# Designing a Minibinder Against a Sporulation Protein: A Step-by-Step Record

The target is the Stage 0 sporulation protein A homolog from Eubacteriales.

Target sequence: MEKKLILLVDDDLPYLKMIRGSLVRKYRVIPAVSGAHAVSIATVVKPDLILLDYLMPEMDGSQVLRELRKHEETADIPVMFLTGKNDAPSVHKVMEDHPAGYILKSMKIQEIMSIVDRQMGYVEYENDPDFQRD

Starting minibinder, the first parent sequence: MSEELEKVEEEIEILEEIIEDIEELIRALRRKGSAEARRQARRLQRDVNDLERRLREARRRREELRQ

This is the structural model for those sequences.
């Protein structure tokens, strides 16, 4: 069974390790520690979702998203921003780049996983009234 | 000991893991051998080189904090 692939981009290595540890239970995860690395890796692996830190040194999340959109092979990959409490441009500012959405880094890991699952199309069919269960 | 030392140890661990992941991608691209795969492998090799510099810096920082 092939798991969907997430490119996880953050220059805060302890945070990156923690989130990757939760995601790998359901998804394949490739980490990137800078915006430039993220662009390089995305062109090779073409992930199903990019989780992208908004504030990074040198090449921030907005710049990464704009760079990805310059190339047809990566332009349609959904991108969700990861935002810290102190990164707080308004939701308006973050959404000006038209990402697929955003995630607050202060959220509990269960909330983050729920948001990622919804973006990836994971649906618990046991709550679907049209389905017959054992 | 210190919170700084713990942070550096974690950085080293994750940098080593990331380098391994990217090196596996490079090996797969080199097995493909196409002109595009070779270009992609070269770009990823530059990423590995950047990460290796960062890993060496983290290892030096670890040694300073141990002394």
């Amino acid at each position: 069974m092939e798991k969907k692939l997430i490119l996880l981009v953050d220059d805060d290595l302890p945070y990156l390790k923690m989130i990757r540890g939760s995601l790998v239970r359901k998804y394949r995860v490739i980490p990137a520690v800078s915006g430039a690395h993220a662009v390089s890796i995305a062109t090779v692996v073409k992930p199903d979702l990019i989780l992208l830190d908004y504030l990074m040194p040198e090449m921030d999340g907005s710049q990464v998203l704009r760079e990805l959109r310059k190339h047809e092979e990566t332009a349609d990959i959904p991108v969700m921003f990861l935002t810290g409490k102190n990164d707080a441009p308004s939701v308006h500012k973050v959404m000006e780049d038209h990402p697929a959405g955003y995630i607050l880094k202060s959220m509990k890991i269960q909330e983050i996983m729920s948001i990622v699952d919804r973006q990836m199309g994971y649906v618990e069919y046991e709550n679907d009234p049209d389905f017959q269960r054992d | 000991m210190s919170e700084e030392l713990e942070k550096v140890e974690e950085e080293i661990e994750i940098l080593e893991e990331i380098i391994e992941d990217i090196e596996e991608l490079i090996r797969a691209l080199r097995r493909k051998g196409s002109a595009e795969a070779r270009r992609q492998a070269r770009r990823l090799q530059r990423d590995v080189n950047d990460l290796e510099r960062r890993l060496r810096e983290a290892r030096r920082r670890r040694e300073e904090l141990r002394q």

The structures described here, and the direction of every change in binding, come from computation; no measurement has confirmed them.

## 1. Alanine in place of Leu25, methionine in place of Gln40

Carrying alanine in place of Leu25 and methionine in place of Gln40, the binder is predicted to be severely impaired in binding relative to the parent sequence, which stays as it was. In the parent, Leu25 on helix 1 rests against the target's Val45, and Gln40 on helix 2 against the target's Val44. With both changed, the model no longer places the binder reliably, so no new contacts can be read. Alanine's smaller side chain may leave Val45 poorly covered, but the two substitutions came together and the blame can't be divided.

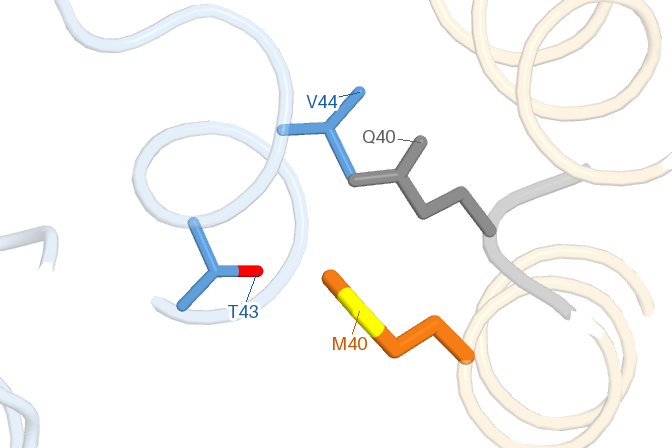
Methionine (orange) in place of the binder's Gln40 (gray), with the target's Thr43 and Val44 in blue. Only one of the repeated predictions is pictured each time, with dashes for its possible hydrogen bonds; the text counts only contacts that most of the models share.

## 2. Aspartate in place of Glu13

For binding to the target, aspartate in place of Glu13 is predicted to be neutral, and the parent sequence is kept. Glu13, on helix 1, forms a salt bridge with the target's Lys17. Aspartate is one carbon shorter but has the same negative charge, and it forms the same salt bridge in the model. Keeping the charge opposite Lys17 is probably what matters here.

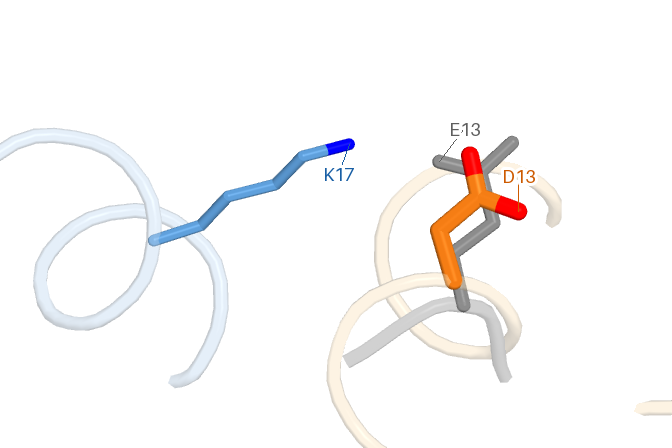
Aspartate in place of the binder's Glu13, beside the target's Lys17.

## 3. Valine in place of Ile14, serine in place of Leu44

Regarding the target, the variant with valine in place of Ile14 and serine in place of Leu44 is predicted to be a far worse binder than the parent sequence, which carries on unchanged. Ile14, on helix 1, nestles against the target's Leu13, Leu16 and Lys17. Leu44, on helix 2, covers the target's Ser40 and Ile41. The changed binder has no dependable modelled placement, so its contacts are unknown. Both substitutions trim greasy surface, and serine also adds polarity next to Ile41; either could contribute to the loss.

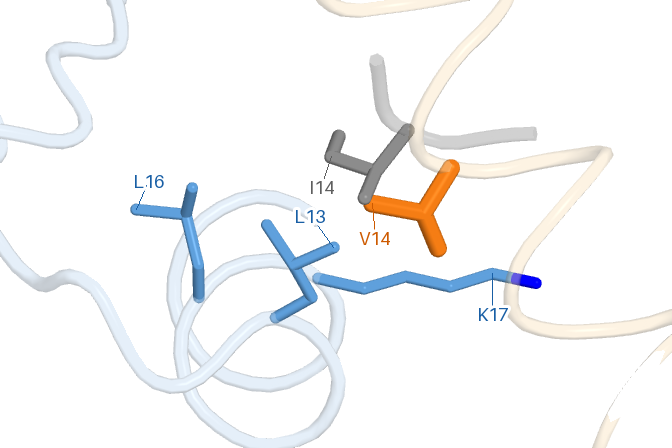
Valine in place of the binder's Ile14, with the target's Leu13, Leu16 and Lys17.

## 4. Glutamate in place of Arg54

Introduce glutamate in place of Arg54 and what you get is a predicted decline in binding, so the parent sequence stays. Arg54 is on helix 2, where its side chain hydrogen bonds to the backbone of the target's Asp11. Glutamate makes no lasting contact with the target in the model. Its negative charge is likely to be unwelcome near Asp11, which is negative too.

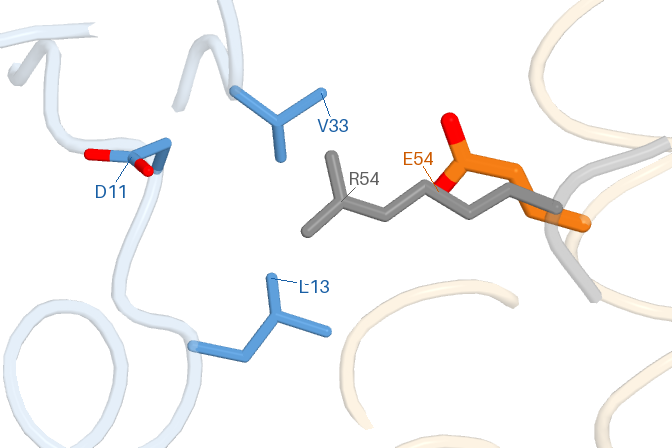
Glutamate in place of the binder's Arg54, with the target's Asp11, Leu13 and Val33.

## 5. Valine in place of Arg54

Valine in place of Arg54 is worth a look, because it is predicted to impair binding to the target; the parent sequence remains in use. This second change at the position removes the charge without reversing it. Valine has no group that could replace arginine's hydrogen bond to the backbone of Asp11, and it settles on nothing else. On helix 1, Ile14 also loses its contact with the target's Leu16. Losing arginine's reach and polarity is the simplest explanation.

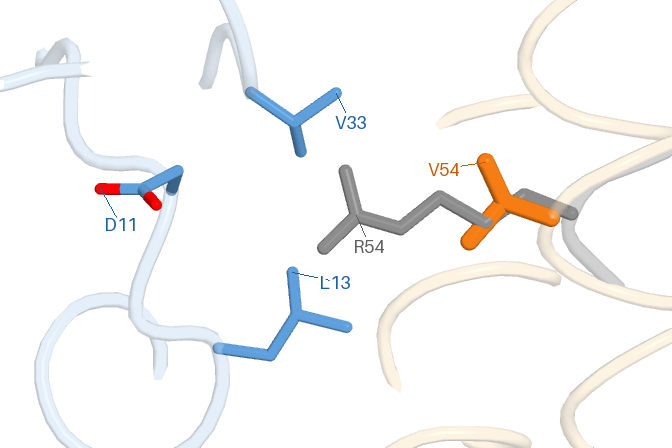
Valine in place of the binder's Arg54, with the target's Asp11, Leu13 and Val33.

## 6. Tyrosine in place of Asp47

Carrying tyrosine in place of Asp47, the binder is predicted to be unchanged in binding relative to the parent sequence, which is retained. Asp47, on helix 2, lies against the target's His37 and hydrogen bonds to Ser40. Tyrosine keeps the His37 contact, reaches Ile41, and hydrogen bonds to the backbone of the target's Pro31 and Val33. Elsewhere, the binder's Ile14, Ile22 and Leu44 lose contacts with Leu16, Ile41 and Ser40 respectively. The gains and losses may roughly cancel.

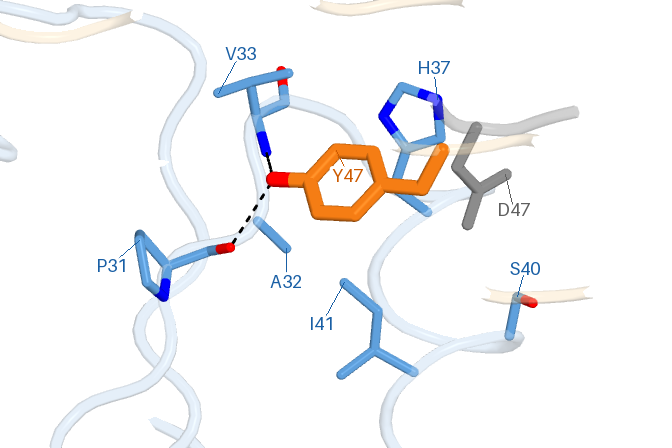
Tyrosine in place of the binder's Asp47, with the target's Pro31, Ala32, Val33, His37, Ser40 and Ile41.

## 7. Lysine in place of Leu25, methionine in place of Leu29

For binding to the target, lysine in place of Leu25 together with methionine in place of Leu29 is predicted to be strongly detrimental, and the parent sequence stands. Both leucines are on helix 1, Leu25 against the target's Val45 and Leu29 against its Val44. Once again the changed binder can't be placed with confidence. Lysine brings a positive charge to a nonpolar neighbor, which is a plausible cause, but the methionine arrived with it and its share is unknown.

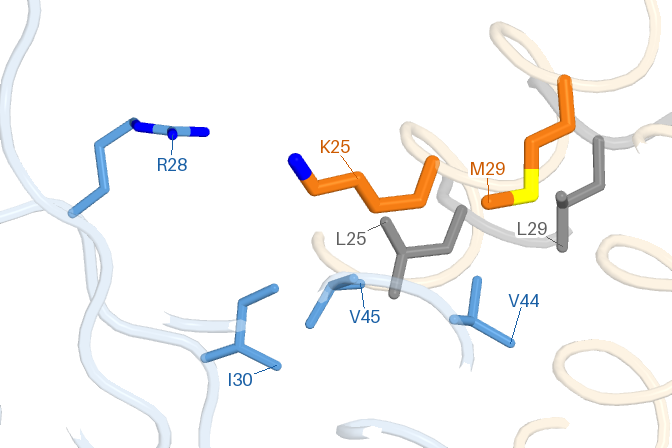
Lysine in place of the binder's Leu25 and methionine in place of Leu29, with the target's Arg28, Ile30, Val44 and Val45.

## 8. Tyrosine in place of Glu10

Regarding the target, the variant with tyrosine in place of Glu10 is predicted to be a worse binder than the parent sequence, which is kept. Glu10, on helix 1, only grazes the target's Pro14. Tyrosine does more on paper, lying against Lys17, while Ile14 gives up its contact with Leu16. That same loss accompanied an unchanged prediction in step 6, so the contacts don't really explain this result.

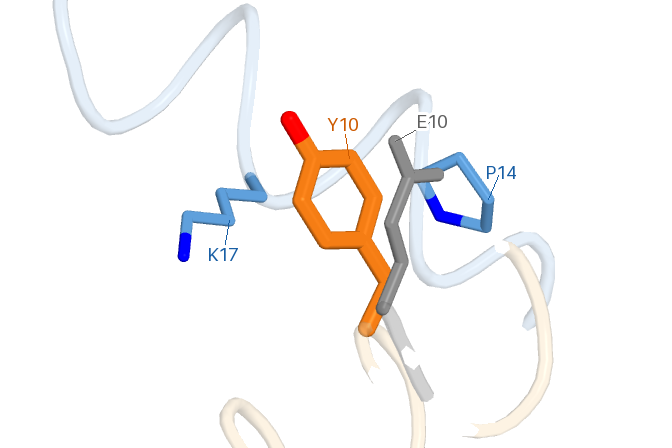
Tyrosine in place of the binder's Glu10, with the target's Pro14 and Lys17.

## 9. Isoleucine in place of Asp21, glutamine in place of Arg43

Introduce isoleucine in place of Asp21 and glutamine in place of Arg43, and what you get is a predicted improvement in binding. This pair is carried forward as the new parent sequence. Asp21, on helix 1, had a salt bridge with the target's Arg20; isoleucine gives that up and covers Ile30 and Pro31 instead. On helix 2, Arg43 had a slight contact with Thr43 of the target, and Gln43 has an equally slight one with Ser40. Nonpolar cover over Ile30 and Pro31 may be worth more than the salt bridge, though the pair was not separated.

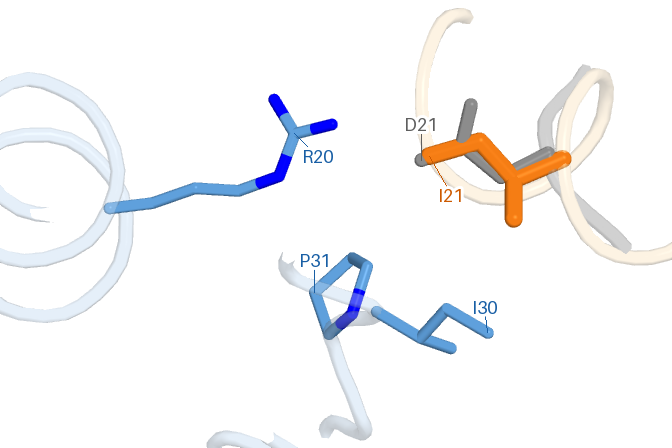
Isoleucine in place of the binder's Asp21, with the target's Arg20, Ile30 and Pro31.

## 10. Aspartate in place of Ile18

Aspartate in place of Ile18 is worth a look, because it is predicted to impair binding to the target severely; the parent sequence from step 9 stays. Ile18, on helix 1, sits against the target's Pro31. With aspartate there, the model loses any trustworthy placement of the binder. This substitution was made alone, and the likely reason is plain: it sets a negative charge where a greasy side chain met a nonpolar proline.

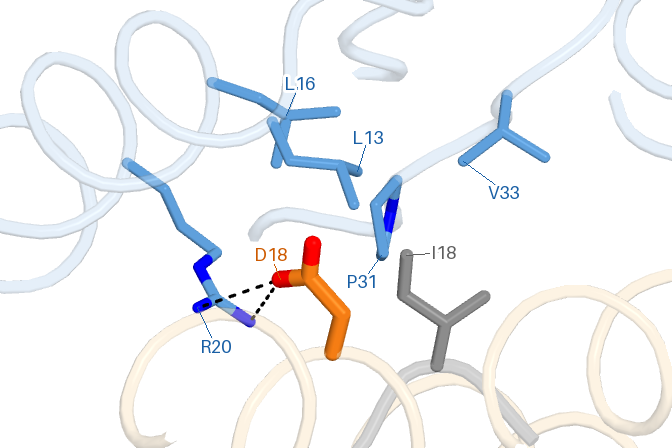
Aspartate in place of the binder's Ile18, with the target's Leu13, Leu16, Arg20, Pro31 and Val33.

## 11. Threonine in place of Asp50

Carrying threonine in place of Asp50, the binder is predicted to be impaired in binding relative to the parent sequence, which is unchanged. Asp50, on helix 2, lies against the target's His37. Threonine has only a glancing contact there, and on helix 1 Leu15 loses its hold on the target's Leu13. Threonine carries no charge, so it may be a weaker partner for histidine.

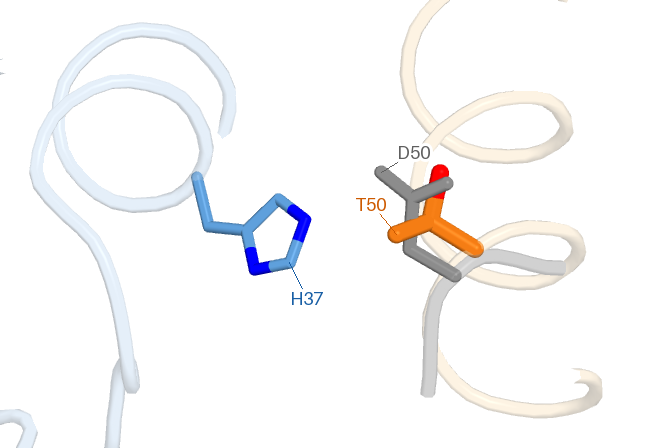
Threonine in place of the binder's Asp50, beside the target's His37.

## 12. Phenylalanine in place of Leu29, methionine in place of Arg54

For binding to the target, phenylalanine in place of Leu29 with methionine in place of Arg54 is predicted to be strongly detrimental, so the parent sequence stays. Phe29 still covers the target's Val44, as Leu29 did. Arg54, which only lightly touches Asp11 and Leu13 in this parent, gives way to a methionine resting on Val33. Gln43 and Leu51 gain contacts too, while Leu44 loses Ser40. The contact list looks healthy and doesn't account for the drop, nor can it say which substitution is responsible.

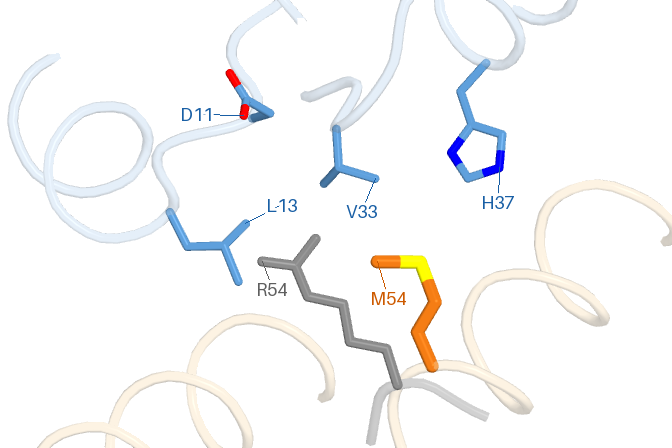
Methionine in place of the binder's Arg54, with the target's Asp11, Leu13, Val33 and His37.

## 13. Glutamate in place of Gln43

Regarding the target, the variant with glutamate in place of Gln43 is predicted to be as good a binder as the parent sequence, which is retained. Position 43, on helix 2, has only a slight contact with the target's Ser40, and that is true of either side chain. With so little contact, the added negative charge probably has little to act on.

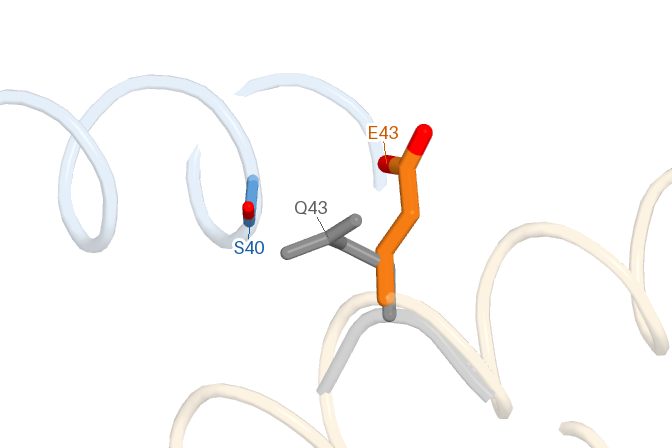
Glutamate in place of the binder's Gln43, beside the target's Ser40.

## 14. Glycine in place of Glu10

Introduce glycine in place of Glu10 and what you get is a predicted improvement in binding, and glycine joins the parent sequence. In the previous parent, Glu10 lies against the target's Lys17 and forms a salt bridge with it. Glycine, with no side chain, barely meets Lys17. The one gain is on helix 2, where Leu51 now reaches the target's Val33. Losing a salt bridge would not normally help, and the contacts leave this result largely unexplained.

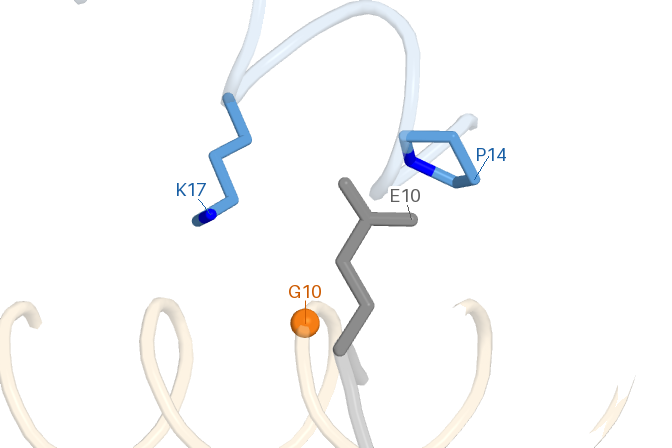
Glycine in place of the binder's Glu10, with the target's Pro14 and Lys17.

## 15. Valine in place of Asp47

Valine in place of Asp47 is worth a look, because it is predicted to improve binding to the target; it too is carried forward. Asp47 touches His37 and hydrogen bonds to Ser40. Valine keeps the first contact and drops the second. Nearby, Gln43 now hydrogen bonds to the backbone of Ser40 and to Thr43, while Leu44 loses Ser40. Perhaps a small nonpolar side chain suits this spot while Gln43 takes over the polar work. Tyrosine, neutral in step 6, was tried when position 43 was still arginine.

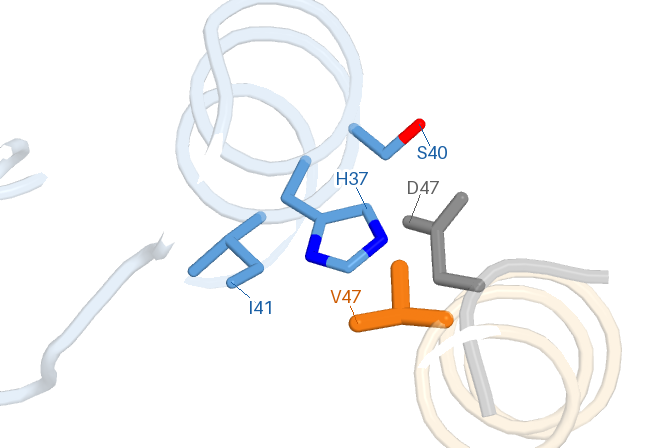
Valine in place of the binder's Asp47, with the target's His37, Ser40 and Ile41.

## 16. Tyrosine in place of Asp50, aspartate in place of Arg54

Carrying tyrosine in place of Asp50 and aspartate in place of Arg54, the binder is predicted to be severely impaired in binding relative to the parent sequence, which remains. Asp50 hydrogen bonds to the target's His37 and lies against it; tyrosine scarcely touches it. Arg54 rests on Val33, and aspartate holds on to nothing. Two contacts on helix 2 fade at once, which fits the drop, but their separate shares can't be told.

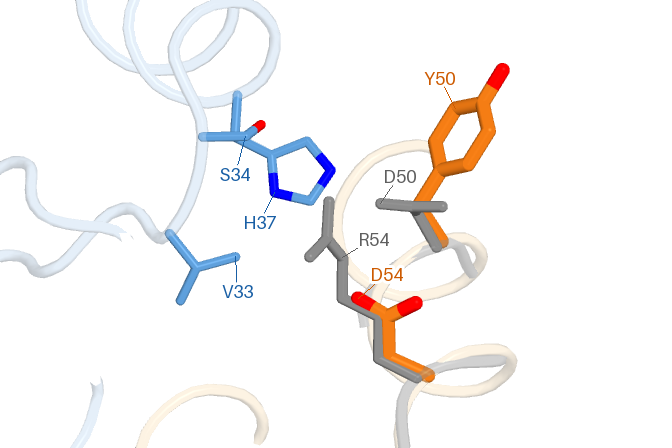
Tyrosine in place of the binder's Asp50 and aspartate in place of Arg54, with the target's Val33, Ser34 and His37.

## 17. Valine in place of Ile22

For binding to the target, valine in place of Ile22 is predicted to be neutral, and the parent sequence is kept. Ile22, on helix 1, makes only light contact with the target's Ile30, Pro31 and Ile41. Valine, one carbon smaller, keeps just the touch on Ile41. Little was at stake, and the side chain is still nonpolar.

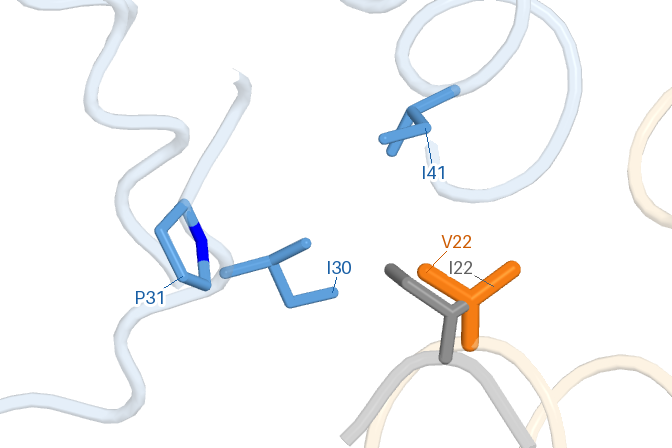
Valine in place of the binder's Ile22, with the target's Ile30, Pro31 and Ile41.

## 18. Phenylalanine in place of Leu44

Regarding the target, the variant with phenylalanine in place of Leu44 is predicted to be a far worse binder than the parent sequence, which stays. Leu44, on helix 2, covers the target's Ile41 and Val44, and phenylalanine covers the same two. The contacts therefore don't show the problem. The larger, rigid ring may simply fit poorly in a space that suits leucine.

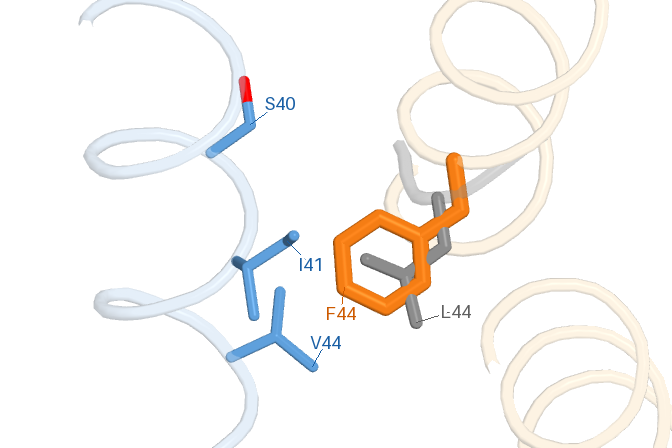
Phenylalanine in place of the binder's Leu44, with the target's Ser40, Ile41 and Val44.

## The final design

The best design is the parent sequence left after step 15, with Gly10, Ile21, Gln43 and Val47. It is predicted to bind far better than the starting minibinder.

Final sequence: MSEELEKVEGEIEILEEIIEIIEELIRALRRKGSAEARRQARQLQRVVNDLERRLREARRRREELRQ

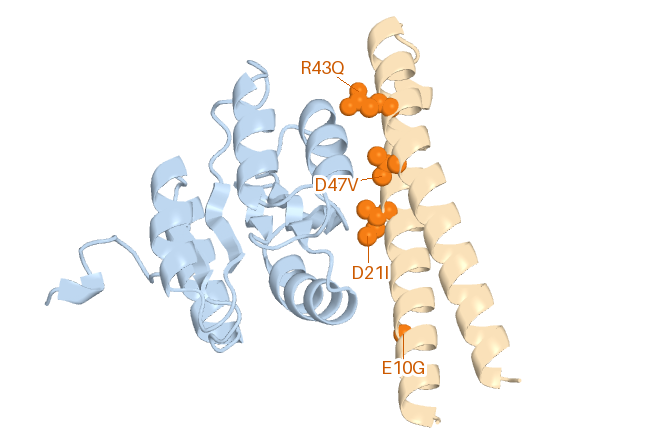
The whole final complex, target in pale blue and binder in pale orange, with the side chains that differ from the start as orange spheres.

## What this target wants from a binder

The predictions favor a nonpolar stripe along helix 1. Ile18 should stay greasy against the target's Pro31, since aspartate alone was very costly. Isoleucine at 21 extends that cover, though it was tested only alongside Gln43. Leucine looks best at 25 and 29, and isoleucine at 14, but every change there came as part of a pair. Position 22 tolerates valine.

At the edge of helix 1, a negative charge at 13 suits the target's Lys17, and either acid will do. Position 10 is different: glycine is favored and tyrosine is not, for reasons the contacts don't reveal.

On helix 2, Leu44 should remain leucine, as phenylalanine alone was very harmful. Valine is favored at 47, beside His37. Asp50 is worth keeping for that same histidine, since threonine weakened the prediction. Arg54 should stay too: glutamate and valine each did harm alone, and methionine and aspartate appeared in pairs that fared worse still. Position 43 accepts glutamine or glutamate.

Above all, avoid putting charge into the nonpolar stripe, and don't judge a substitution by its contacts alone. Several variants kept or gained contacts and were still predicted to bind worse.